# Design review: a minibinder against a Chromatiaceae DUF4351 protein

This site on the DUF4351 domain-containing protein from Chromatiaceae posed a problem of mixed chemistry. A binder had to cover aromatic and aliphatic side chains on helices, accommodate the charges beside them, and satisfy polar backbone groups.

Target sequence: MDFRFPTCKLLDLHARWAELEADPNPFALVVMAHLKAQESKDGATRKAWKMRLVRLLYQRGYSREDILELFRVLDWMLQLPDGLEQEFKRELIAFEEQANMPYITSIERLGRQEGRQEGKANMLLSLLAVKFGPLGEAERQRVLDADAQTLLQWSTRLLSARTCEEVFGAGPRPDSEH

Starting design, a helical minibinder of 78 residues: METFEEFFKKNPKKKAEKLLEYPIQYMAKKYLNNGGKKLSKKEFRILLRFLRKIIRADENFSEEEFEKYLEEFKEIFQ

Modelled complex:
Amino acid sequence: MDFRFPTCKLLDLHARWAELEADPNPFALVVMAHLKAQESKDGATRKAWKMRLVRLLYQRGYSREDILELFRVLDWMLQLPDGLEQEFKRELIAFEEQANMPYITSIERLGRQEGRQEGKANMLLSLLAVKFGPLGEAERQRVLDADAQTLLQWSTRLLSARTCEEVFGAGPRPDSEH
Amino acid sequence: METFEEFFKKNPKKKAEKLLEYPIQYMAKKYLNNGGKKLSKKEFRILLRFLRKIIRADENFSEEEFEKYLEEFKEIFQ
Repeated sequence: MDFRFPTCKLLDLHARWAELEADPNPFALVVMAHLKAQESKDGATRKAWKMRLVRLLYQRGYSREDILELFRVLDWMLQLPDGLEQEFKRELIAFEEQANMPYITSIERLGRQEGRQEGKANMLLSLLAVKFGPLGEAERQRVLDADAQTLLQWSTRLLSARTCEEVFGAGPRPDSEH
Repeated sequence: METFEEFFKKNPKKKAEKLLEYPIQYMAKKYLNNGGKKLSKKEFRILLRFLRKIIRADENFSEEEFEKYLEEFKEIFQ
């Protein structure tokens, strides 16, 4: 019997585990993640269920956007200690590569790199290559080693530059810091 | 090496997990007990938006923010 607000006790949902696993309703994945987050007695078991639920997520035919949104919920519910999280990430990378659907790992990589020099440097390198053709290794390394202010300056110059040399110019000087 | 129990003692998400329990139990009753009826696209988006907002507020979760998210969630009930 529902009490003050229609609810289903977690114990009742455990008795129906096979129904949850077979249910195409995307909410069943959220319920399963919640149950396993509360049940997990050790990290290896939690990691195994996290990866199991990710596999189910891909098997349901959801759109890329829905997979990413659901994964964020699953990942938050099934947090792991750092060592096990790295093992999970390796398994996730391998799974997505085999499935040719690198939705989660590509977005996670880009999110980690946003606001970092490496992410800004890689974007600048891509734009330079599109506009001016393949870069030499020295030019690539110079971009990869640049600080955030330098990368911003070069990215701005790219808008009007006619050659790669016009982008790199003399570069920022100490008197340009404020 | 950090044990699993030590990891959970340091994890600050207990308030958000407790608050998620209610909508999860309600949605399980409504949708799973009705023979696996699928969520409509509208219901699914509202549920995901609600869960995402609770998750994003994990470290700065306020009572006012929770009531706002519950209003969005209650739309699914109607």

All structures and effects described here came from computational prediction, not measurement. Each step mutated the template, the best design up to that point. Target residues are labelled as such; all others are the binder's.

## The second helix and its neighbors

Step 1 put glutamate in place of Leu20, which lay against target Trp76, and leucine in place of Lys38, which grazed target Pro24 and Asn25. The pair was predicted to make a looser binder and was dropped. No reliable binding pose emerged. Placing a charge against an aromatic ring may have been costly, though the mutations were not separated.

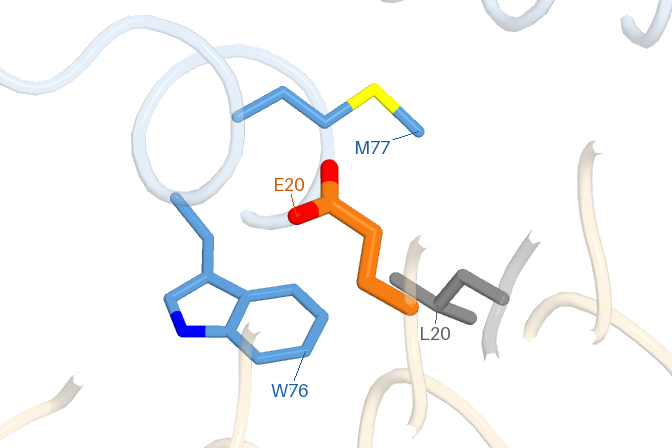
Glutamate in place of Leu20 near target Trp76 and Met77, with the old side chain gray, the new one orange and target residues blue. Each close-up shows one of several predicted models, with close polar atoms joined by dashes; a bond that most other predictions lack is treated as absent in the text.

Step 2 tried asparagine in place of Gln25 and glutamate in place of Lys29. Gln25 had touched target Thr7 and shared a backbone hydrogen bond with target Cys8, while Lys29 lay along target Pro6 through Cys8. Predicted affinity held steady, and the template stayed. Asn25 met target Leu10 and Glu29 formed a salt bridge with target Lys9, apparently an even exchange.

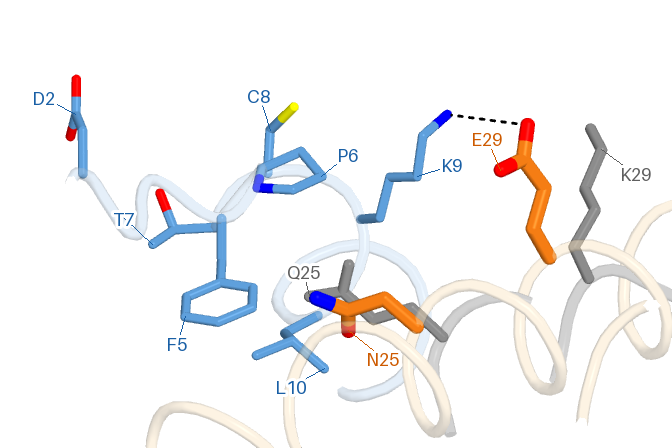
Asparagine in place of Gln25 and glutamate in place of Lys29, beside target Phe5 through Leu10.

Step 3 combined glutamine in place of Ala16, which touched target Trp76, with asparagine in place of Gln25, the neighbor of target Thr7 and Cys8. This pushed predicted binding upward, and both mutations entered the template. Gln16 still met target Trp76, while Asn25 only brushed target Cys8 and His34. Ala28, Tyr31 and Leu48 gained contacts with target Val31, Asp23 and Glu69, respectively. Glutamine may have covered more of the tryptophan, but neither mutation was tested alone.

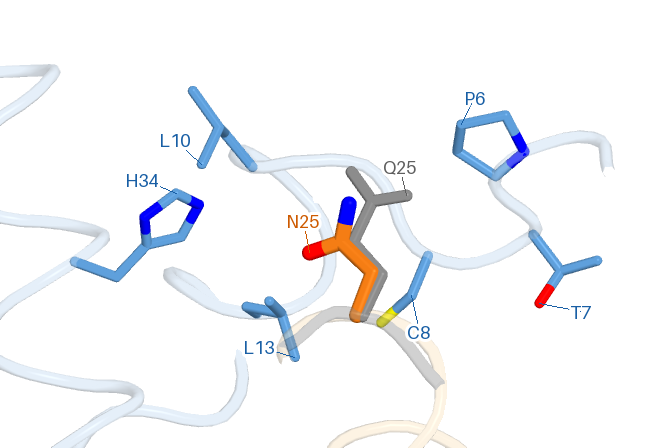
Asparagine in place of Gln25, with target Thr7, Cys8, Leu10 and His34.

## The amino terminus and the central contact face

Step 4 placed serine in place of Met1, which had no steady target contact. The predicted effect was strongly favorable, and serine was carried forward. Ser1 only grazed target Asp2, but the binder shifted: Lys18 reached target Phe5, Tyr22 reached target Pro6 and Thr7, and Phe4 left target Pro81. The benefit probably came through this repositioning, since serine's own contact explained little.

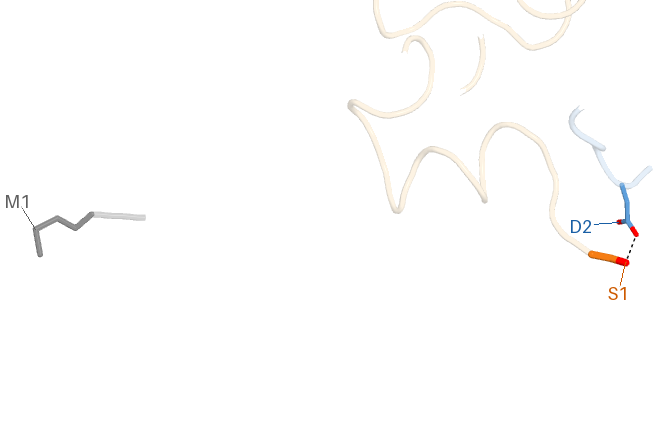
Serine in place of Met1 near target Asp2, with the old binder laid onto the new pose.

Step 5 introduced histidine in place of Glu17, against target Trp76, and lysine in place of Glu63, a fourth-helix residue against target Phe3. The variant was modelled as far looser than the template and was discarded. His17 kept the tryptophan contact, Lys63 moved to target Met1, and Tyr22 lost target Thr7 and Cys8. Removing two negative charges may have mattered, but the contacts gave no clear cause.

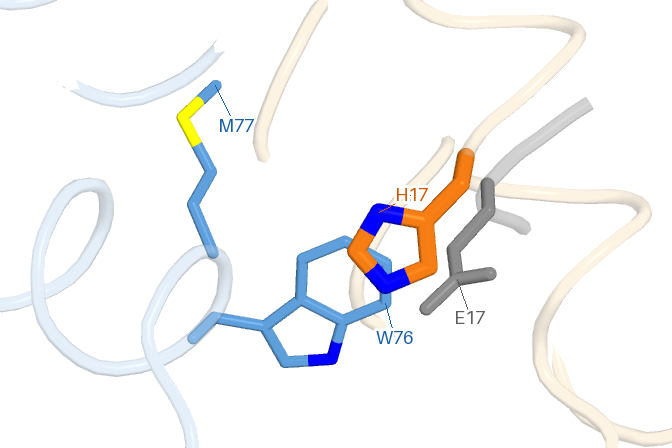
Histidine in place of Glu17 beside target Trp76 and Met77.

Step 6 put serine in place of Glu21, which brushed target His34 and Gln38, and threonine in place of Ile24, which rested on target His34. Together they were predicted to make a much looser binder, leaving the template unchanged. The variant could not be placed with confidence. Two small polar side chains plausibly left the middle of the second helix poorly packed.

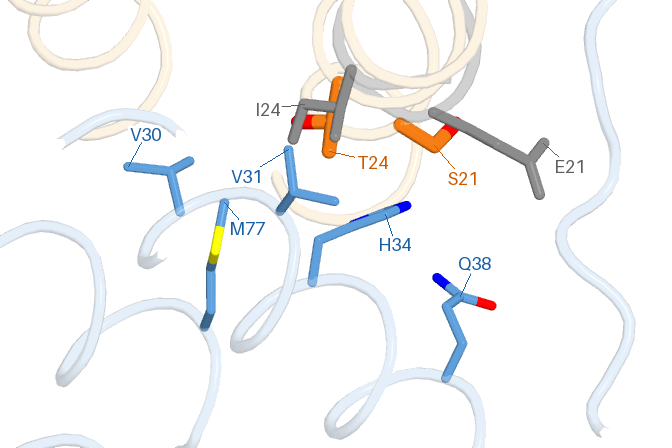
Serine in place of Glu21 and threonine in place of Ile24, near target Val30, His34 and Gln38.

Step 7 tested isoleucine in place of Glu2, whose backbone hydrogen-bonded to that of target Phe3, and glutamate in place of Lys9, a first-helix residue without a steady partner. Computed affinity declined sharply, and neither was kept. Ile2 merely skimmed target Phe3, and Glu9 remained unengaged. Losing the backbone bond may have unsettled the amino terminus.

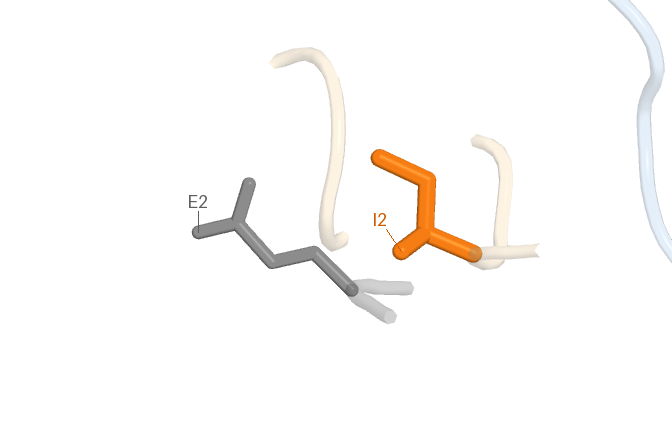
Isoleucine in place of Glu2, with no target residue close enough to draw.

## The hydrophobic surface from target Phe27 to Trp76

Step 8 used methionine in place of Leu20, on target Trp76, and isoleucine in place of Leu39, a loop residue that contacted target Phe27 and made a backbone hydrogen bond to target Asn25. Predicted binding moved downward, so the template stood. Both aromatic contacts survived, but the pose shifted and the loop's hydrogen bond disappeared. Isoleucine branches close to the backbone and may have distorted the loop, although methionine could also have contributed.

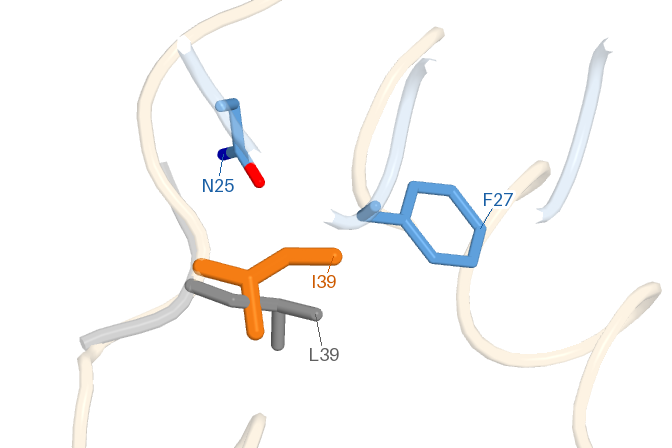
Isoleucine in place of Leu39 beside target Asn25 and Phe27.

Step 9 set tyrosine in place of Ala28, which touched target Val31, and asparagine in place of Lys38, which now formed a salt bridge with target Asp23 and leaned on target Asn25. The prediction was strongly unfavorable, and both were rejected. Tyr28 still met target Val31, but Asn38 made only glancing contacts. The lost charge pair or crowding by the larger ring could each have been responsible.

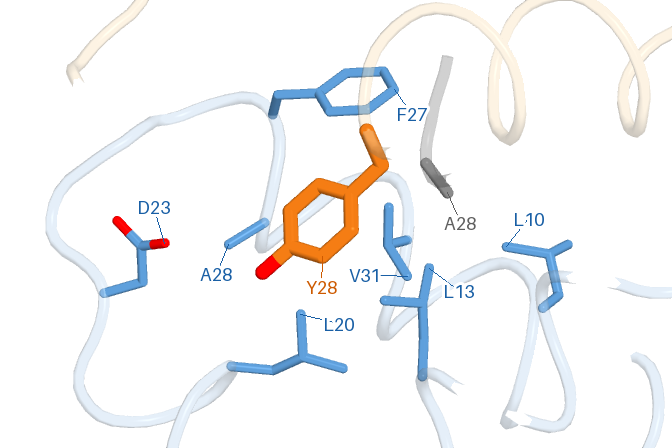
Tyrosine in place of Ala28 among target Leu10, Leu13, Phe27 and Val31.

Step 10 paired isoleucine in place of Leu20, on target Trp76, with tyrosine in place of Phe44, a third-helix residue against target Pro26, Phe27, Val30 and Leu70. The variant was modelled as far looser than the template and was set aside. Ile20 held its contact, Tyr44 lost target Val30, and Arg56 approached the like-charged target Arg72. The added hydroxyl may have suited this nonpolar patch poorly, and isoleucine is less favorable in helices than leucine.

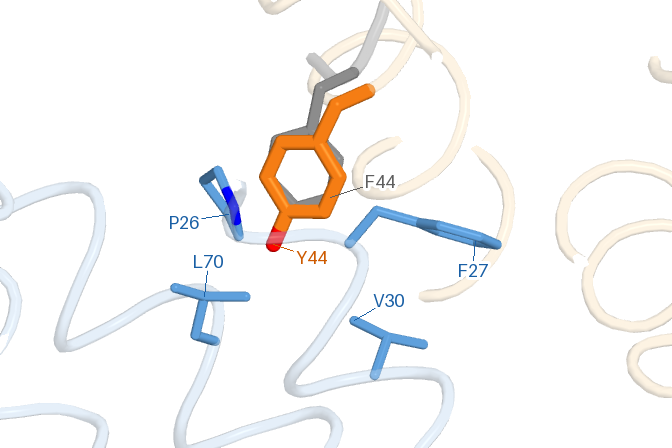
Tyrosine in place of Phe44 against target Pro26, Phe27, Val30 and Leu70.

Step 11 put isoleucine in place of Phe8, which contacted target Phe5, and methionine in place of Ile24, on target His34. These were expected to make a much looser binder and were not retained. In a shifted pose, Met24 spread across target Val30, Val31 and His34, but Ile8 only brushed target Arg46 and Glu17 left target Trp76. Methionine's wider reach apparently did not offset the lost aromatic packing.

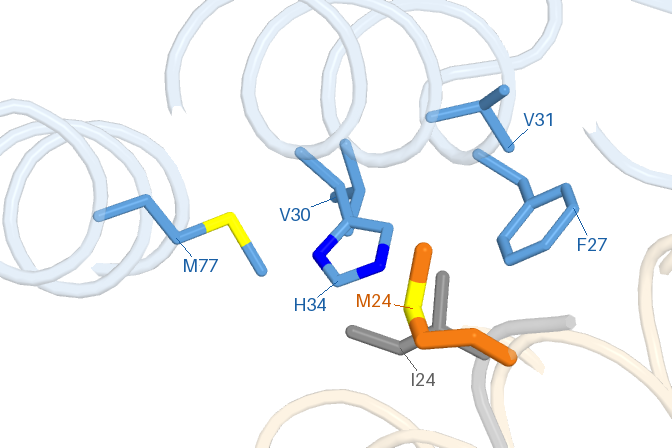
Methionine in place of Ile24 near target Val30, Val31 and His34.

Step 12 tried leucine in place of Tyr22, which covered target Pro6 through Cys8, and valine in place of Leu48, which touched target Glu69 and Val73. Predicted affinity fell steeply, and the template remained. The binder moved, Leu22 found no steady partner, and Val48 kept only target Glu69. Both smaller side chains probably fell short of surfaces their predecessors had reached.

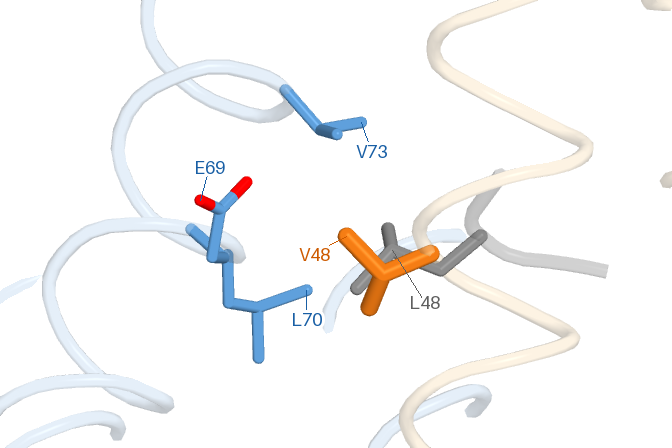
Valine in place of Leu48 beside target Glu69, Leu70 and Val73.

Step 13 introduced serine in place of Gly36, a loop residue with no steady contact, and valine in place of Phe44, against target Pro26, Phe27, Val30 and Leu70. This pushed predicted binding upward, and the variant became the template. Ser36 remained unengaged, and Val44 kept only target Pro26 and Phe27. The pose shifted, however, bringing Phe4 to target Pro81, Leu20 to target Met77 and Tyr22 to target Phe3. The smaller valine may have let the binder settle differently, though it was not tested alone. Tyr22 also lost target Thr7 and Cys8, as in several rejected variants, so that loss alone was a poor guide to outcome.

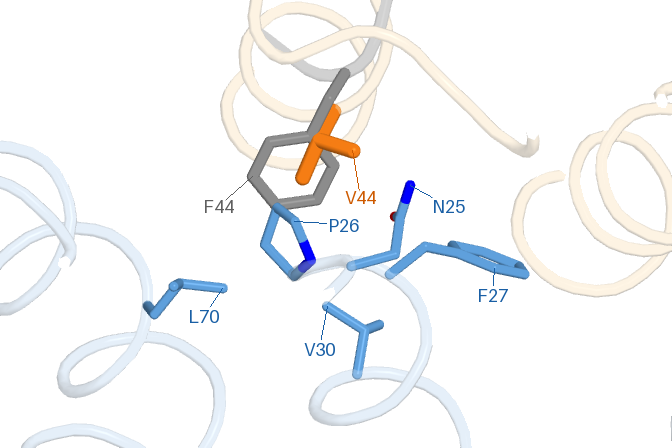
Valine in place of Phe44 near target Pro26, Phe27, Val30 and Leu70.

## Along the second and third helices

Step 14 combined glutamate in place of Lys13, an unengaged loop residue, with serine in place of Glu21, which now touched target Thr7, Leu10 and His34 and hydrogen-bonded to target Gln38. The predicted effect was about neutral, and the template was kept. Glu13 found no partner, and Ser21 only skimmed target Leu10 and His34. Glu21 thus seemed dispensable, pointing toward the Ile24 mutation as the trouble in step 6, although the template had since changed.

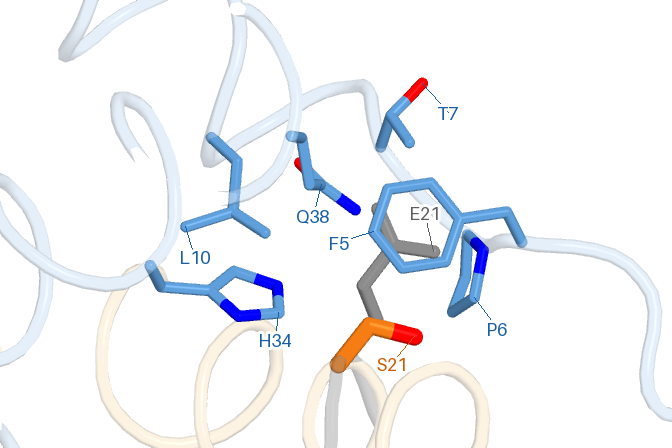
Serine in place of Glu21, with target Thr7, Leu10, His34 and Gln38.

Step 15 placed phenylalanine in place of Leu47, on target Phe27, and alanine in place of Leu51, which lightly touched target Val30, Val73 and Met77. The variant was modelled as far looser than the template and was dropped. Phe47 added target Val30, Ala51 only grazed target Val73, and Leu20 lost target Met77. Redistributing bulk along the third helix may have disturbed how it supported the second.

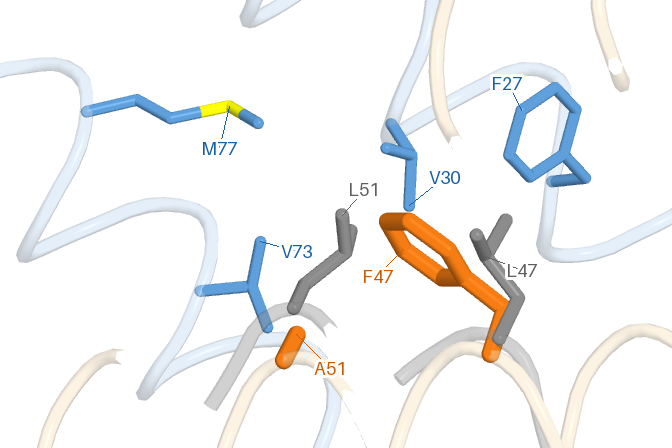
Phenylalanine in place of Leu47 and alanine in place of Leu51, near target Phe27, Val30, Val73 and Met77.

Step 16 put alanine in place of Leu32, which lay against target Lys9 and Leu13, and proline in place of Glu59, a loop residue without steady contact. The pair was predicted to make a much looser binder and was not adopted. The pose changed, and Ala32 made a backbone hydrogen bond to target Arg16 but lacked leucine's packing. That loss, or a loop stiffened by proline, could have explained the result.

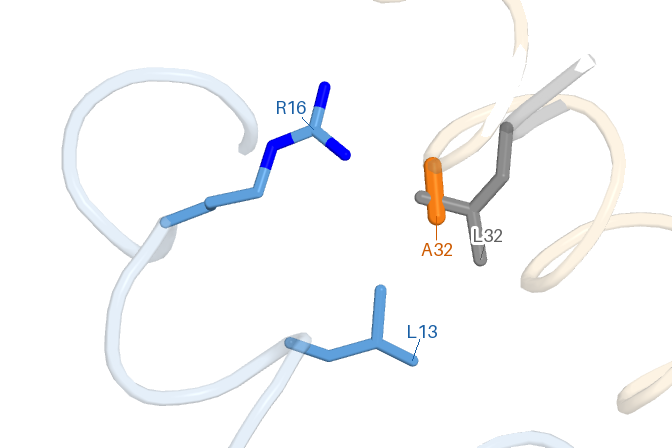
Alanine in place of Leu32 near target Leu13 and Arg16, with the old binder laid onto the new pose.

Step 17 tested proline in place of Gln16, which rested on target Trp76. Computed affinity declined sharply, and glutamine stayed. No dependable pose was found. Proline lacks a backbone amide hydrogen and restricts the chain, so it may have deformed the second helix where it met the tryptophan.

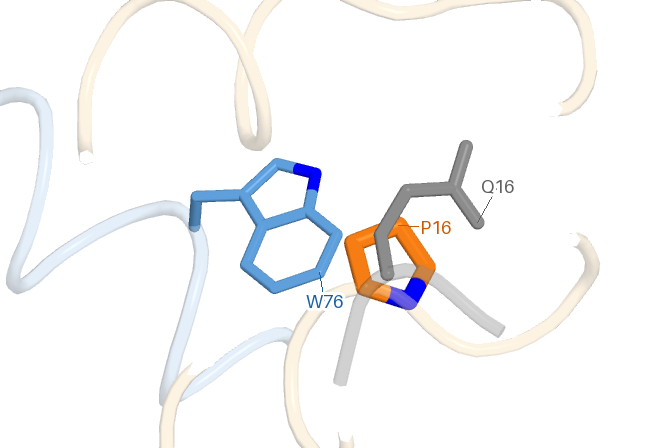
Proline in place of Gln16 beside target Trp76, with the variant laid onto the earlier design's pose.

## The whole interface

The best design came from step 13 and was predicted to bind far better than the start, with a confidently modelled interface. It carried the new residues Ser1, Gln16, Asn25, Ser36 and Val44.

Final sequence: SETFEEFFKKNPKKKQEKLLEYPINYMAKKYLNNGSKKLSKKEVRILLRFLRKIIRADENFSEEEFEKYLEEFKEIFQ

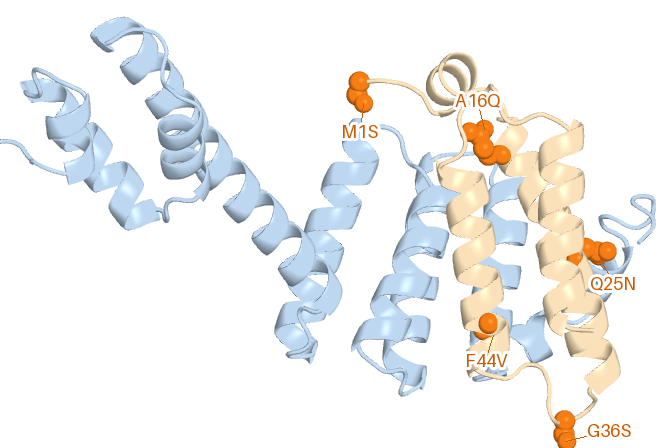
The final complex, with the target pale blue, the binder pale orange and side chains that differ from the start as orange spheres.

The predictions favored nonpolar coverage of two aromatic residues. Target Phe27 was surrounded by Ile24, Met27, Ala28, Tyr31, Leu39, Val44 and Leu47. Target Trp76 was covered by Leu20 and Ile55, together with the long polar side chains of Gln16 and Glu17. Aromatic Phe4, Phe7 and Tyr22 engaged the target's loops, while Leu32 and Leu48 supplied aliphatic reach to its helices.

The favored design also met the site's polar needs. The short amide of Asn25 hydrogen-bonded to the backbone of target Pro6 and Cys8 through Leu10. Tyr31 bonded to target Asp23, Leu39 made a backbone bond to target Asn25, and Arg45 paired with target Asp66.

The clearest preferences, from single mutations, were for serine over methionine at position 1 and against proline at 16. More tentatively, the paired mutations favored valine at 44, isoleucine at 24, alanine at 28 and leucine at 20 and 39, and tolerated serine at 21. They argued against polar replacements on the hydrophobic face, against shortening Leu32, Leu48 or Leu51, and against removing the rings of Phe8 or Tyr22.